# Mutations in a minibinder against dephospho-CoA kinase

The binder covers a surface of helices and loops on dephospho-CoA kinase from Pseudomonas putida, where charged side chains, including several arginines, lie among hydrophobic patches. The binder has 75 residues, arranged as three helices and a C-terminal loop. All structures and outcomes here are computed predictions, plausible but not confirmed by measurement.

Target sequence: MTTAAFTPWILGLTGGIGSGKSAAAERFVELGVHLVDADQAARWVVEPGRPALASIVERFGPGVLQGDGQLDRAALRQLIFADPAQRKWLEQLLHPLIGQEIFSYLAKAQSPYAVYVSPLLIESGQHHKTQRVLVIDAPQDLQIARTLARDNTSAEHVQAILQAQLAREDRLRHADDVVVNDGGLAALHEQIDRLHHFYLTLKGGQP

Starting binder sequence: SRQEEFERVFGALFERLDRVDARFAEARRESAAAGDTEDEFHERVRREAPEPYEAAGDVLEAMYNRFGLFLRLMA

The two are predicted to dock like this:
């Protein structure tokens, strides 16, 4: 038996819209690295039987549930759509619970390090809880093209997100490593593979 | 107003959010049919349905950048 469980060495992985951070994340998983995505964890905390769902039903009534007991997200969105106080209440409920969920799953890592993926990693301050930050960056024209090809959404929506990329310079400033994803998938994988081997050395040779 | 702007932007994203919800629900049905544990369900979603979470991230970025809000549940 190993001596004691360790808090994993955590790589924070982020990038703007259309940067390819999901493809990078998938490569880490293919390499055997434990990975937790913040947006996926947010859906986990409101599953049936979870405390947050019970709190939401207590606040808004059972009309926020579907017939199978799942959260009716469309119903909840309508309830908070025009009400800033309810949006704030929901955020205050969920923020700590999502954080707890994320770090509970990161602690299950069997790999030498774990990856925490979040599109707003730096903006939320969550990068302070990681040991190193990897930013997936891409030229803006490629980000737009990839997003339009991937999504059934408007160019106006894409431009609004990219216009708010004031954070791109801030994001790069906080990066310990940057992958520029301006080539094909094979080039992205090669860069991730090199970083993976490097990260294995940084965890201090932990068993 | 800021509230009126929020209603326009967020309402325009509803169709996109419906697709996210539908894809997640599909993954849940597949997981239930397979008898997955909670961990197995999360692995299935990571492997098979990454695209809806990319869309959710885009919505979160728009909401944060325009309104300063982290409403992950909305996405």

Each trial is compared with the working design, meaning the best so far, which is initially the starting binder. Residues belong to the binder unless identified as the target's.

Trial 1. What does Ala12Leu do in helix 1? Result: Predicted binding is essentially unchanged. Neither alanine nor leucine keeps a steady contact with the target, so the extra hydrophobic bulk probably has nothing to rest against. Elsewhere, Asp58 gains a salt bridge to target Lys21, while Glu61 comes near the like charge of target Glu123. Ala12 stays.

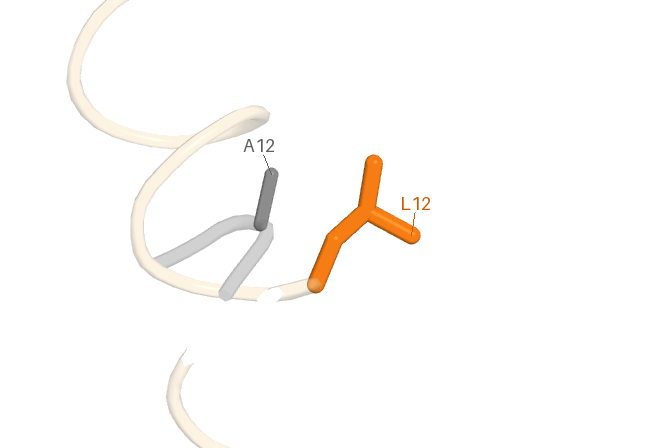
Ala12Leu has no target residue close enough to draw; close-ups show the old side chain in gray, the new one in orange and target residues in blue. The close-ups each come from a single predicted structure, whose polar contacts are dashed; only those that persist from model to model count as bonds in the text.

Trial 2. How does the terminal loop respond to Phe70Gly+Arg72Ser? Result: The pair is predicted to diminish binding. Phe70 ordinarily rests against target Leu120 and Ser124, while Arg72 touches target Ala38, Ala42 and Ile98, forms a salt bridge with target Asp39 and hydrogen-bonds to target Ser118. The variant cannot be placed reliably. In this background, shrinking both side chains may remove too much support, and the pair is set aside.

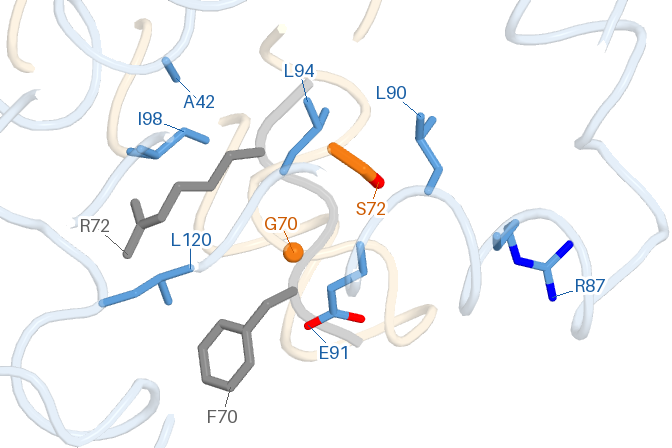
Phe70Gly+Arg72Ser is shown with target residues including Ala42, Glu91, Ile98 and Leu120.

Trial 3. What follows from Asp21Glu+Asp58Tyr? Result: Predicted binding diminishes sharply. Asp21 in helix 1 pairs with target Arg43 and Arg77, and Asp58 in helix 3 pairs with target Arg150 while touching target Ile17. Glutamate keeps the charge but lengthens the reach, whereas tyrosine trades charge for bulk. Either could upset these salt bridges, though the variant's position is too uncertain to tell. Both aspartates remain.

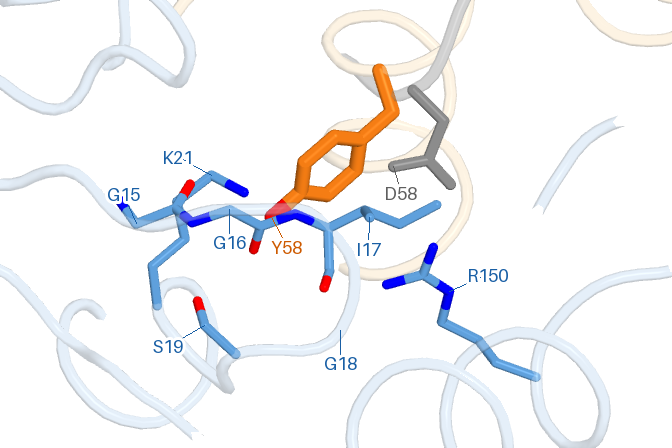
Asp58Tyr is overlaid on the earlier pose, near target Ile17, Lys21 and Arg150.

Trial 4. How does Glu61Ser in helix 3 fare? Result: It is predicted to boost binding. Glutamate touches target Leu120; serine keeps that contact, adds target Pro119 and hydrogen-bonds to target Gln165. A small polar group seems to fit against these target loops better than a long, charged one. Asn65 also gains contact with target Gln165. This variant becomes the working design.

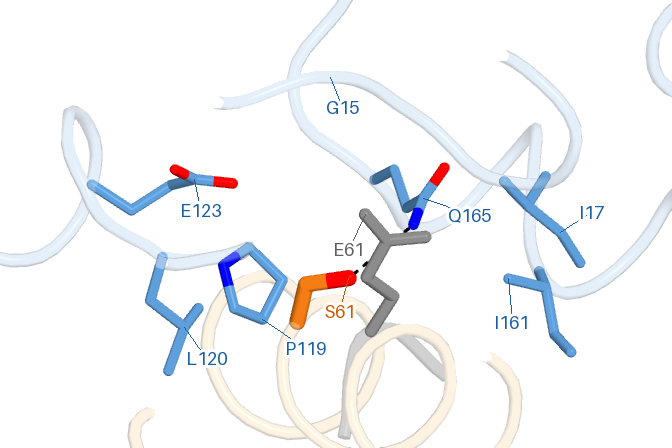
Glu61Ser is shown with target Pro119, Leu120, Glu123 and Gln165.

Trial 5. What is the effect of Arg46Met+Asn65Met? Result: Together they are predicted to diminish binding greatly. Arg46 in helix 2 only grazes target Val29 and Gln40, but Asn65 in helix 3 hydrogen-bonds to target Glu123 and lies against target Gln165. Methionine cannot replace that hydrogen bond, which may help explain why no dependable complex emerges, although neither mutation is tested alone. The working design stands.

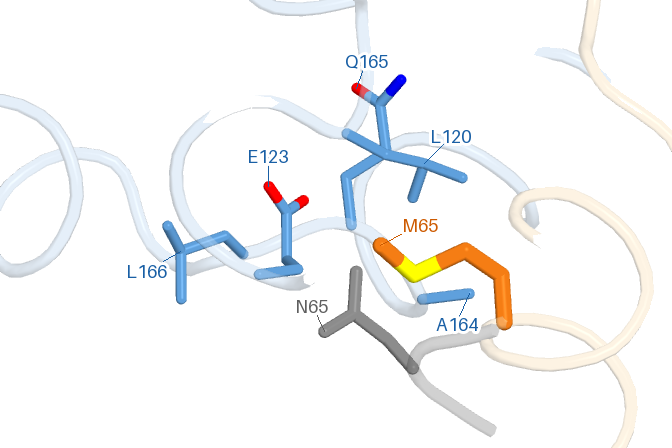
Asn65Met is superimposed on the earlier pose beside target Glu123, Ala164 and Gln165.

Trial 6. Does Leu13Ala+Tyr53Asn alter the prediction? Result: Modelled binding stays about level. In helix 1, Leu13 has no stable target contact, and alanine merely brushes target His157. In helix 3, Tyr53 lies across target Asp39, Gln40 and Arg43, whereas asparagine retains target Gln40 and hydrogen-bonds to target Asp37. The new bond may offset the lost packing. Neither mutation is carried forward.

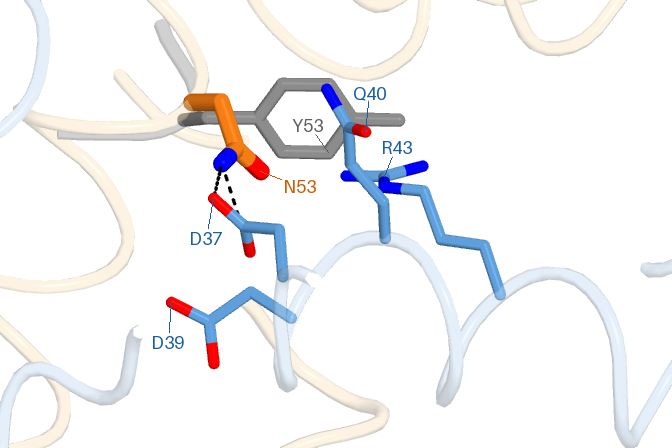
Tyr53Asn appears with target Asp37, Asp39, Gln40 and Arg43.

Trial 7. What happens with Leu71Glu+Arg72Met in the terminal loop? Result: Binding is predicted to diminish steeply. Leu71 sits against target Arg87 and Glu91, and Arg72 forms its salt bridge with target Asp39. Glutamate might be repelled by target Glu91 or be costly to bury, and methionine cannot pair with an aspartate. With no trustworthy placement for the variant, these remain inferences. The pair is dropped.

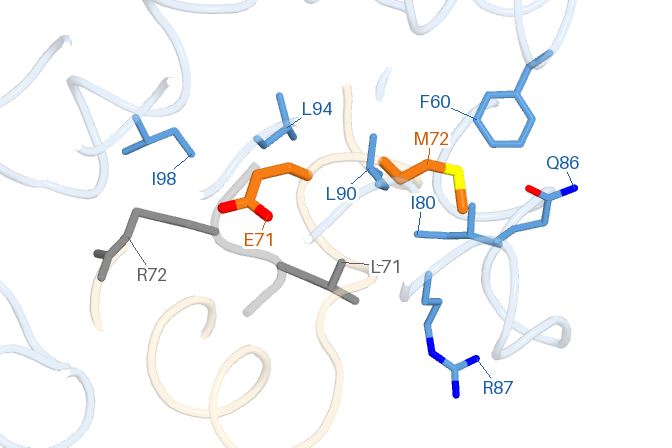
Leu71Glu+Arg72Met is laid over the earlier pose, with target Ile80, Arg87, Leu90, Leu94 and Ile98.

Trial 8. How does Asp21Tyr+Glu54His compare with the working design? Result: It is predicted to diminish binding severely. Asp21 bridges target Arg43 and Arg77, while Glu54 in helix 3 pairs with target Arg150 and hydrogen-bonds to the backbone of target Ser22. The variant's contacts are unresolved, but replacing two acids with rings probably suits this positively charged surface poorly. Both acids are retained.

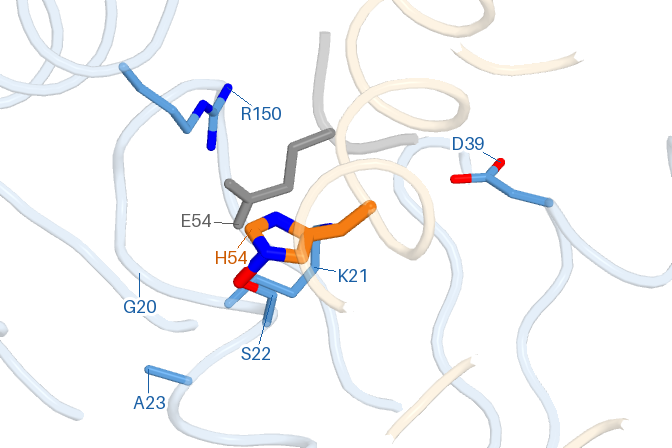
Glu54His is drawn with target Lys21, Ser22 and Arg150.

Trial 9. What comes of Asp18Trp+Leu73Asp? Result: Predicted binding is greatly diminished. Asp18 in helix 1 forms a salt bridge with target Arg77, and Leu73 in the terminal loop nestles among target Val46, Leu71, Leu90 and Leu94. Losing the ion pair and putting a charge in a hydrophobic pocket are both plausible costs. The variant has no well-defined bound position and is not kept.

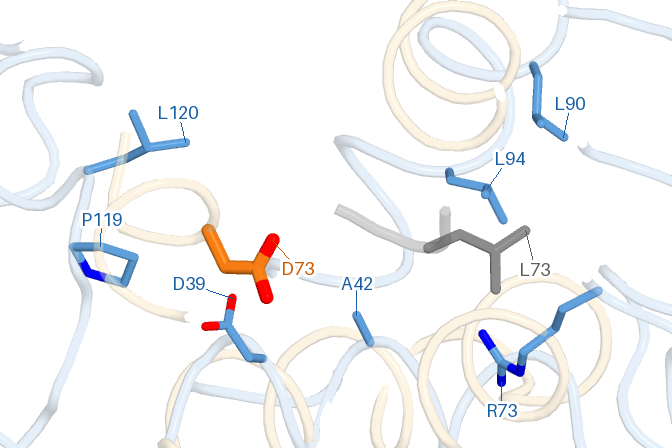
Leu73Asp is overlaid on the earlier pose near target Ala42, Arg73, Leu90 and Leu94.

Trial 10. Where does Leu17Ile+Glu54Asp leave the design? Result: The pair is predicted to diminish binding by a wide margin. Leu17 in helix 1 leans on target Arg77, and Glu54 reaches target Ser22 and Arg150. Both mutations preserve chemical class, yet the variant cannot be positioned with confidence. Geometry may be responsible, since isoleucine branches nearer the backbone and aspartate is one carbon shorter. Neither is adopted.

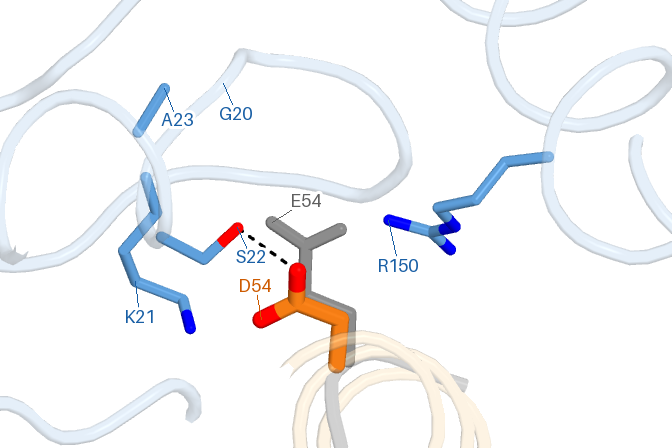
Glu54Asp is shown beside target Gly20, Lys21, Ser22, Ala23 and Arg150.

Trial 11. What does Ser61Val do in helix 3? Result: This mutation alone is predicted to diminish binding sharply. Serine fits against target Pro119 and Leu120 and hydrogen-bonds to target Gln165. Valine lacks the hydroxyl and adds a branch, so it probably forfeits the bond and crowds the site. No reliable arrangement is found, and Ser61 stays.

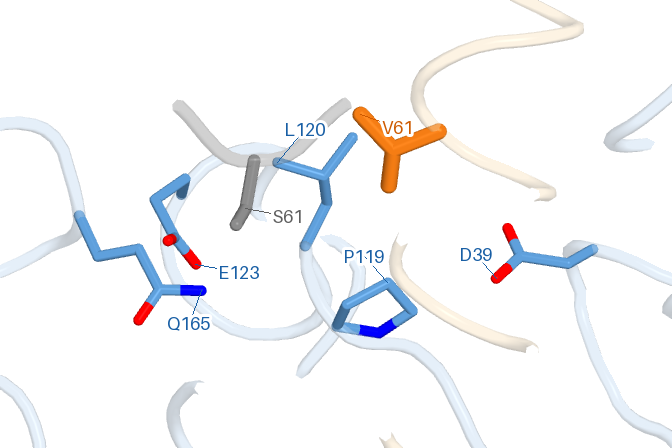
Ser61Val is superimposed on the earlier pose with target Pro119, Leu120 and Gln165.

Trial 12. How does Phe24Glu in helix 1 fare? Result: A large boost in binding is predicted. Phenylalanine rests against target Arg43, whereas glutamate forms a salt bridge with it, suggesting that this arginine is better met by an opposite charge. His42 also gains a hydrogen bond to target Glu47, and Asp58 a salt bridge to target Lys21, although losses include the salt bridge from Arg28 to target Glu47. Glu24 joins the working design.

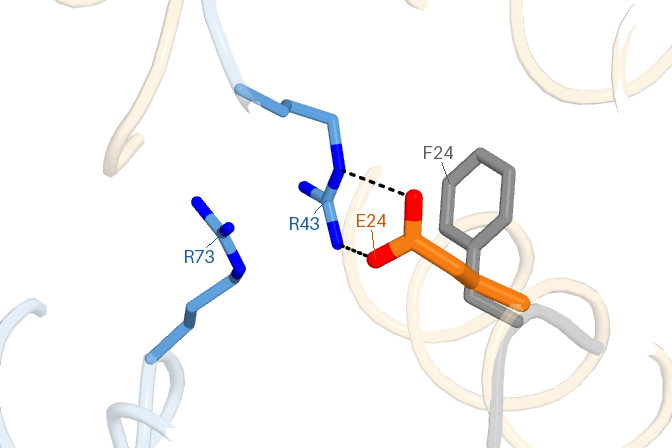
Phe24Glu appears with target Arg43 and Arg73.

Trial 13. What is the effect of Val9Leu+Arg72Ser? Result: The pair is predicted to boost binding. In helix 1, Val9 touches target Ala160, while leucine only skims target Ile161 and Ala164. Position 72 gives up target Ala38, Ala42 and Leu120 and the salt bridge to target Asp39; serine instead meets target Leu90, Glu91 and Leu94, hydrogen-bonding to that glutamate. Leu71 gains a backbone hydrogen bond to target Glu91 and contact with target Leu120. The loop appears to resettle favorably, though neither mutation can be credited alone. Both are carried forward.

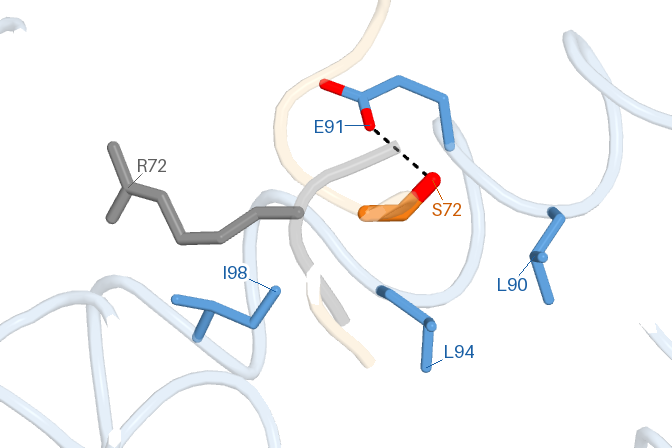
Arg72Ser is shown with the old binder laid onto the new pose, beside target Leu90, Glu91, Leu94 and Ile98.

Trial 14. What follows from Phe14Ala+Phe70Gly? Result: Predicted binding gets a boost. Phe14 in helix 1 presses against target Arg77 and Phe81, while alanine just grazes the arginine. Phe70 in the loop contacts target Arg87, Lys88 and Glu91, while glycine lightly touches target Glu91 and Leu120. Meanwhile, Phe6 and Glu7 gain contact with target Phe81, and Phe10 with target Ile80. Less bulk may let helix 1 settle, but Glu54 loses its salt bridge to target Arg150, and the contacts do not fully explain the gain. The working design takes both mutations.

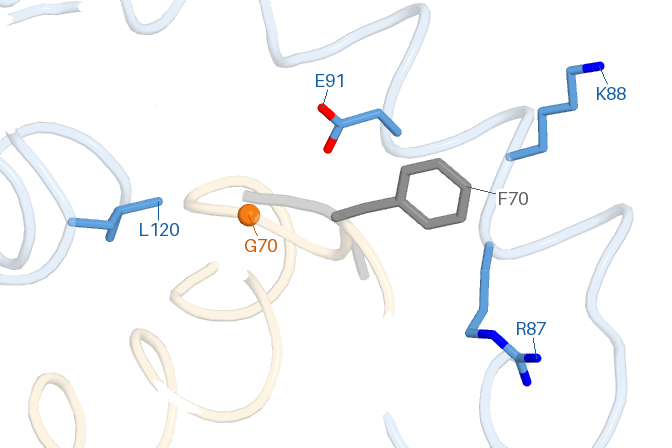
Phe70Gly is drawn with target Arg87, Lys88, Glu91 and Leu120.

Trial 15. How does helix 3 respond to Tyr53Leu+Leu60Tyr? Result: Binding is predicted to diminish. Leucine at 53 keeps target Asp39 and Gln40 but no longer reaches target Arg43, while either residue at 60 rests on target Leu120. Phe6 also loses contact with target Phe81. The lost packing may matter, but the two mutations' effects cannot be separated, and neither is kept.

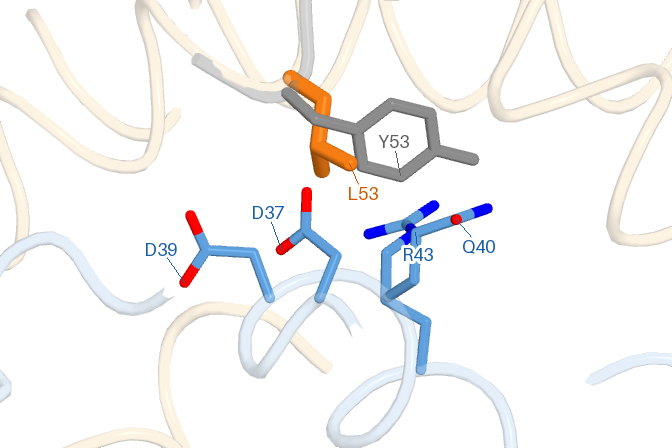
Tyr53Leu appears beside target Asp37, Asp39, Gln40 and Arg43.

The best design overall is that of trial 14, which carries Val9Leu+Phe14Ala+Phe24Glu+Glu61Ser+Phe70Gly+Arg72Ser. Its interface is modelled with confidence, and it is predicted to bind far better than the starting binder.

Final binder sequence: SRQEEFERLFGALAERLDRVDAREAEARRESAAAGDTEDEFHERVRREAPEPYEAAGDVLSAMYNRFGLGLSLMA

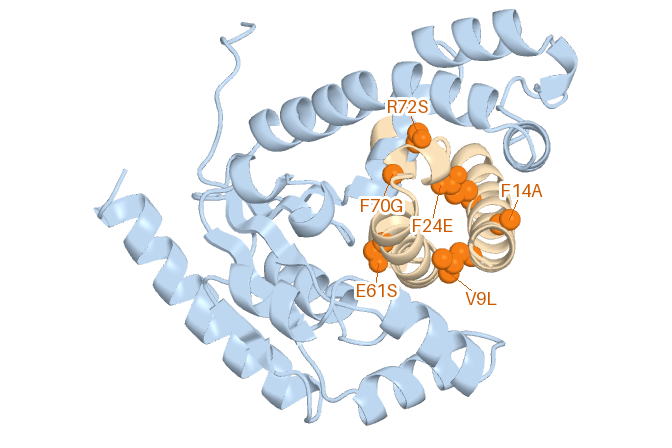
The whole final complex shows the target in pale blue and the binder in pale orange, with side chains that differ from the start as orange spheres.

Against this target, the predictions favor acids facing the basic side chains. Asp18, Asp21 and Glu24 in helix 1 engage the patch formed by target Arg43 and Arg77. In helix 3, Glu54 and Asp58 pair with target Lys21, and Asp58 also reaches target Arg150. Single mutations give the clearest support for an acid at 24 and a small hydrogen-bonding residue at 61, facing target Gln165. Hydrophobic packing comes from Phe6 and Phe10 on target Phe81, and from Leu60, Tyr64 and Leu71 on target Leu120.

Small residues at 14, 70 and 72 are favored in the combinations retained, but context appears to matter, since Phe70Gly+Arg72Ser diminishes predicted binding in the starting binder. The predictions disfavor valine or glutamate at 61. On the less direct evidence of paired mutations, they also argue against replacing the acids at 18, 21, 54 and 58, even with another acid at 21 or 54, against losing the polar side chain at 65, and against putting negative charge in place of Leu71 or Leu73.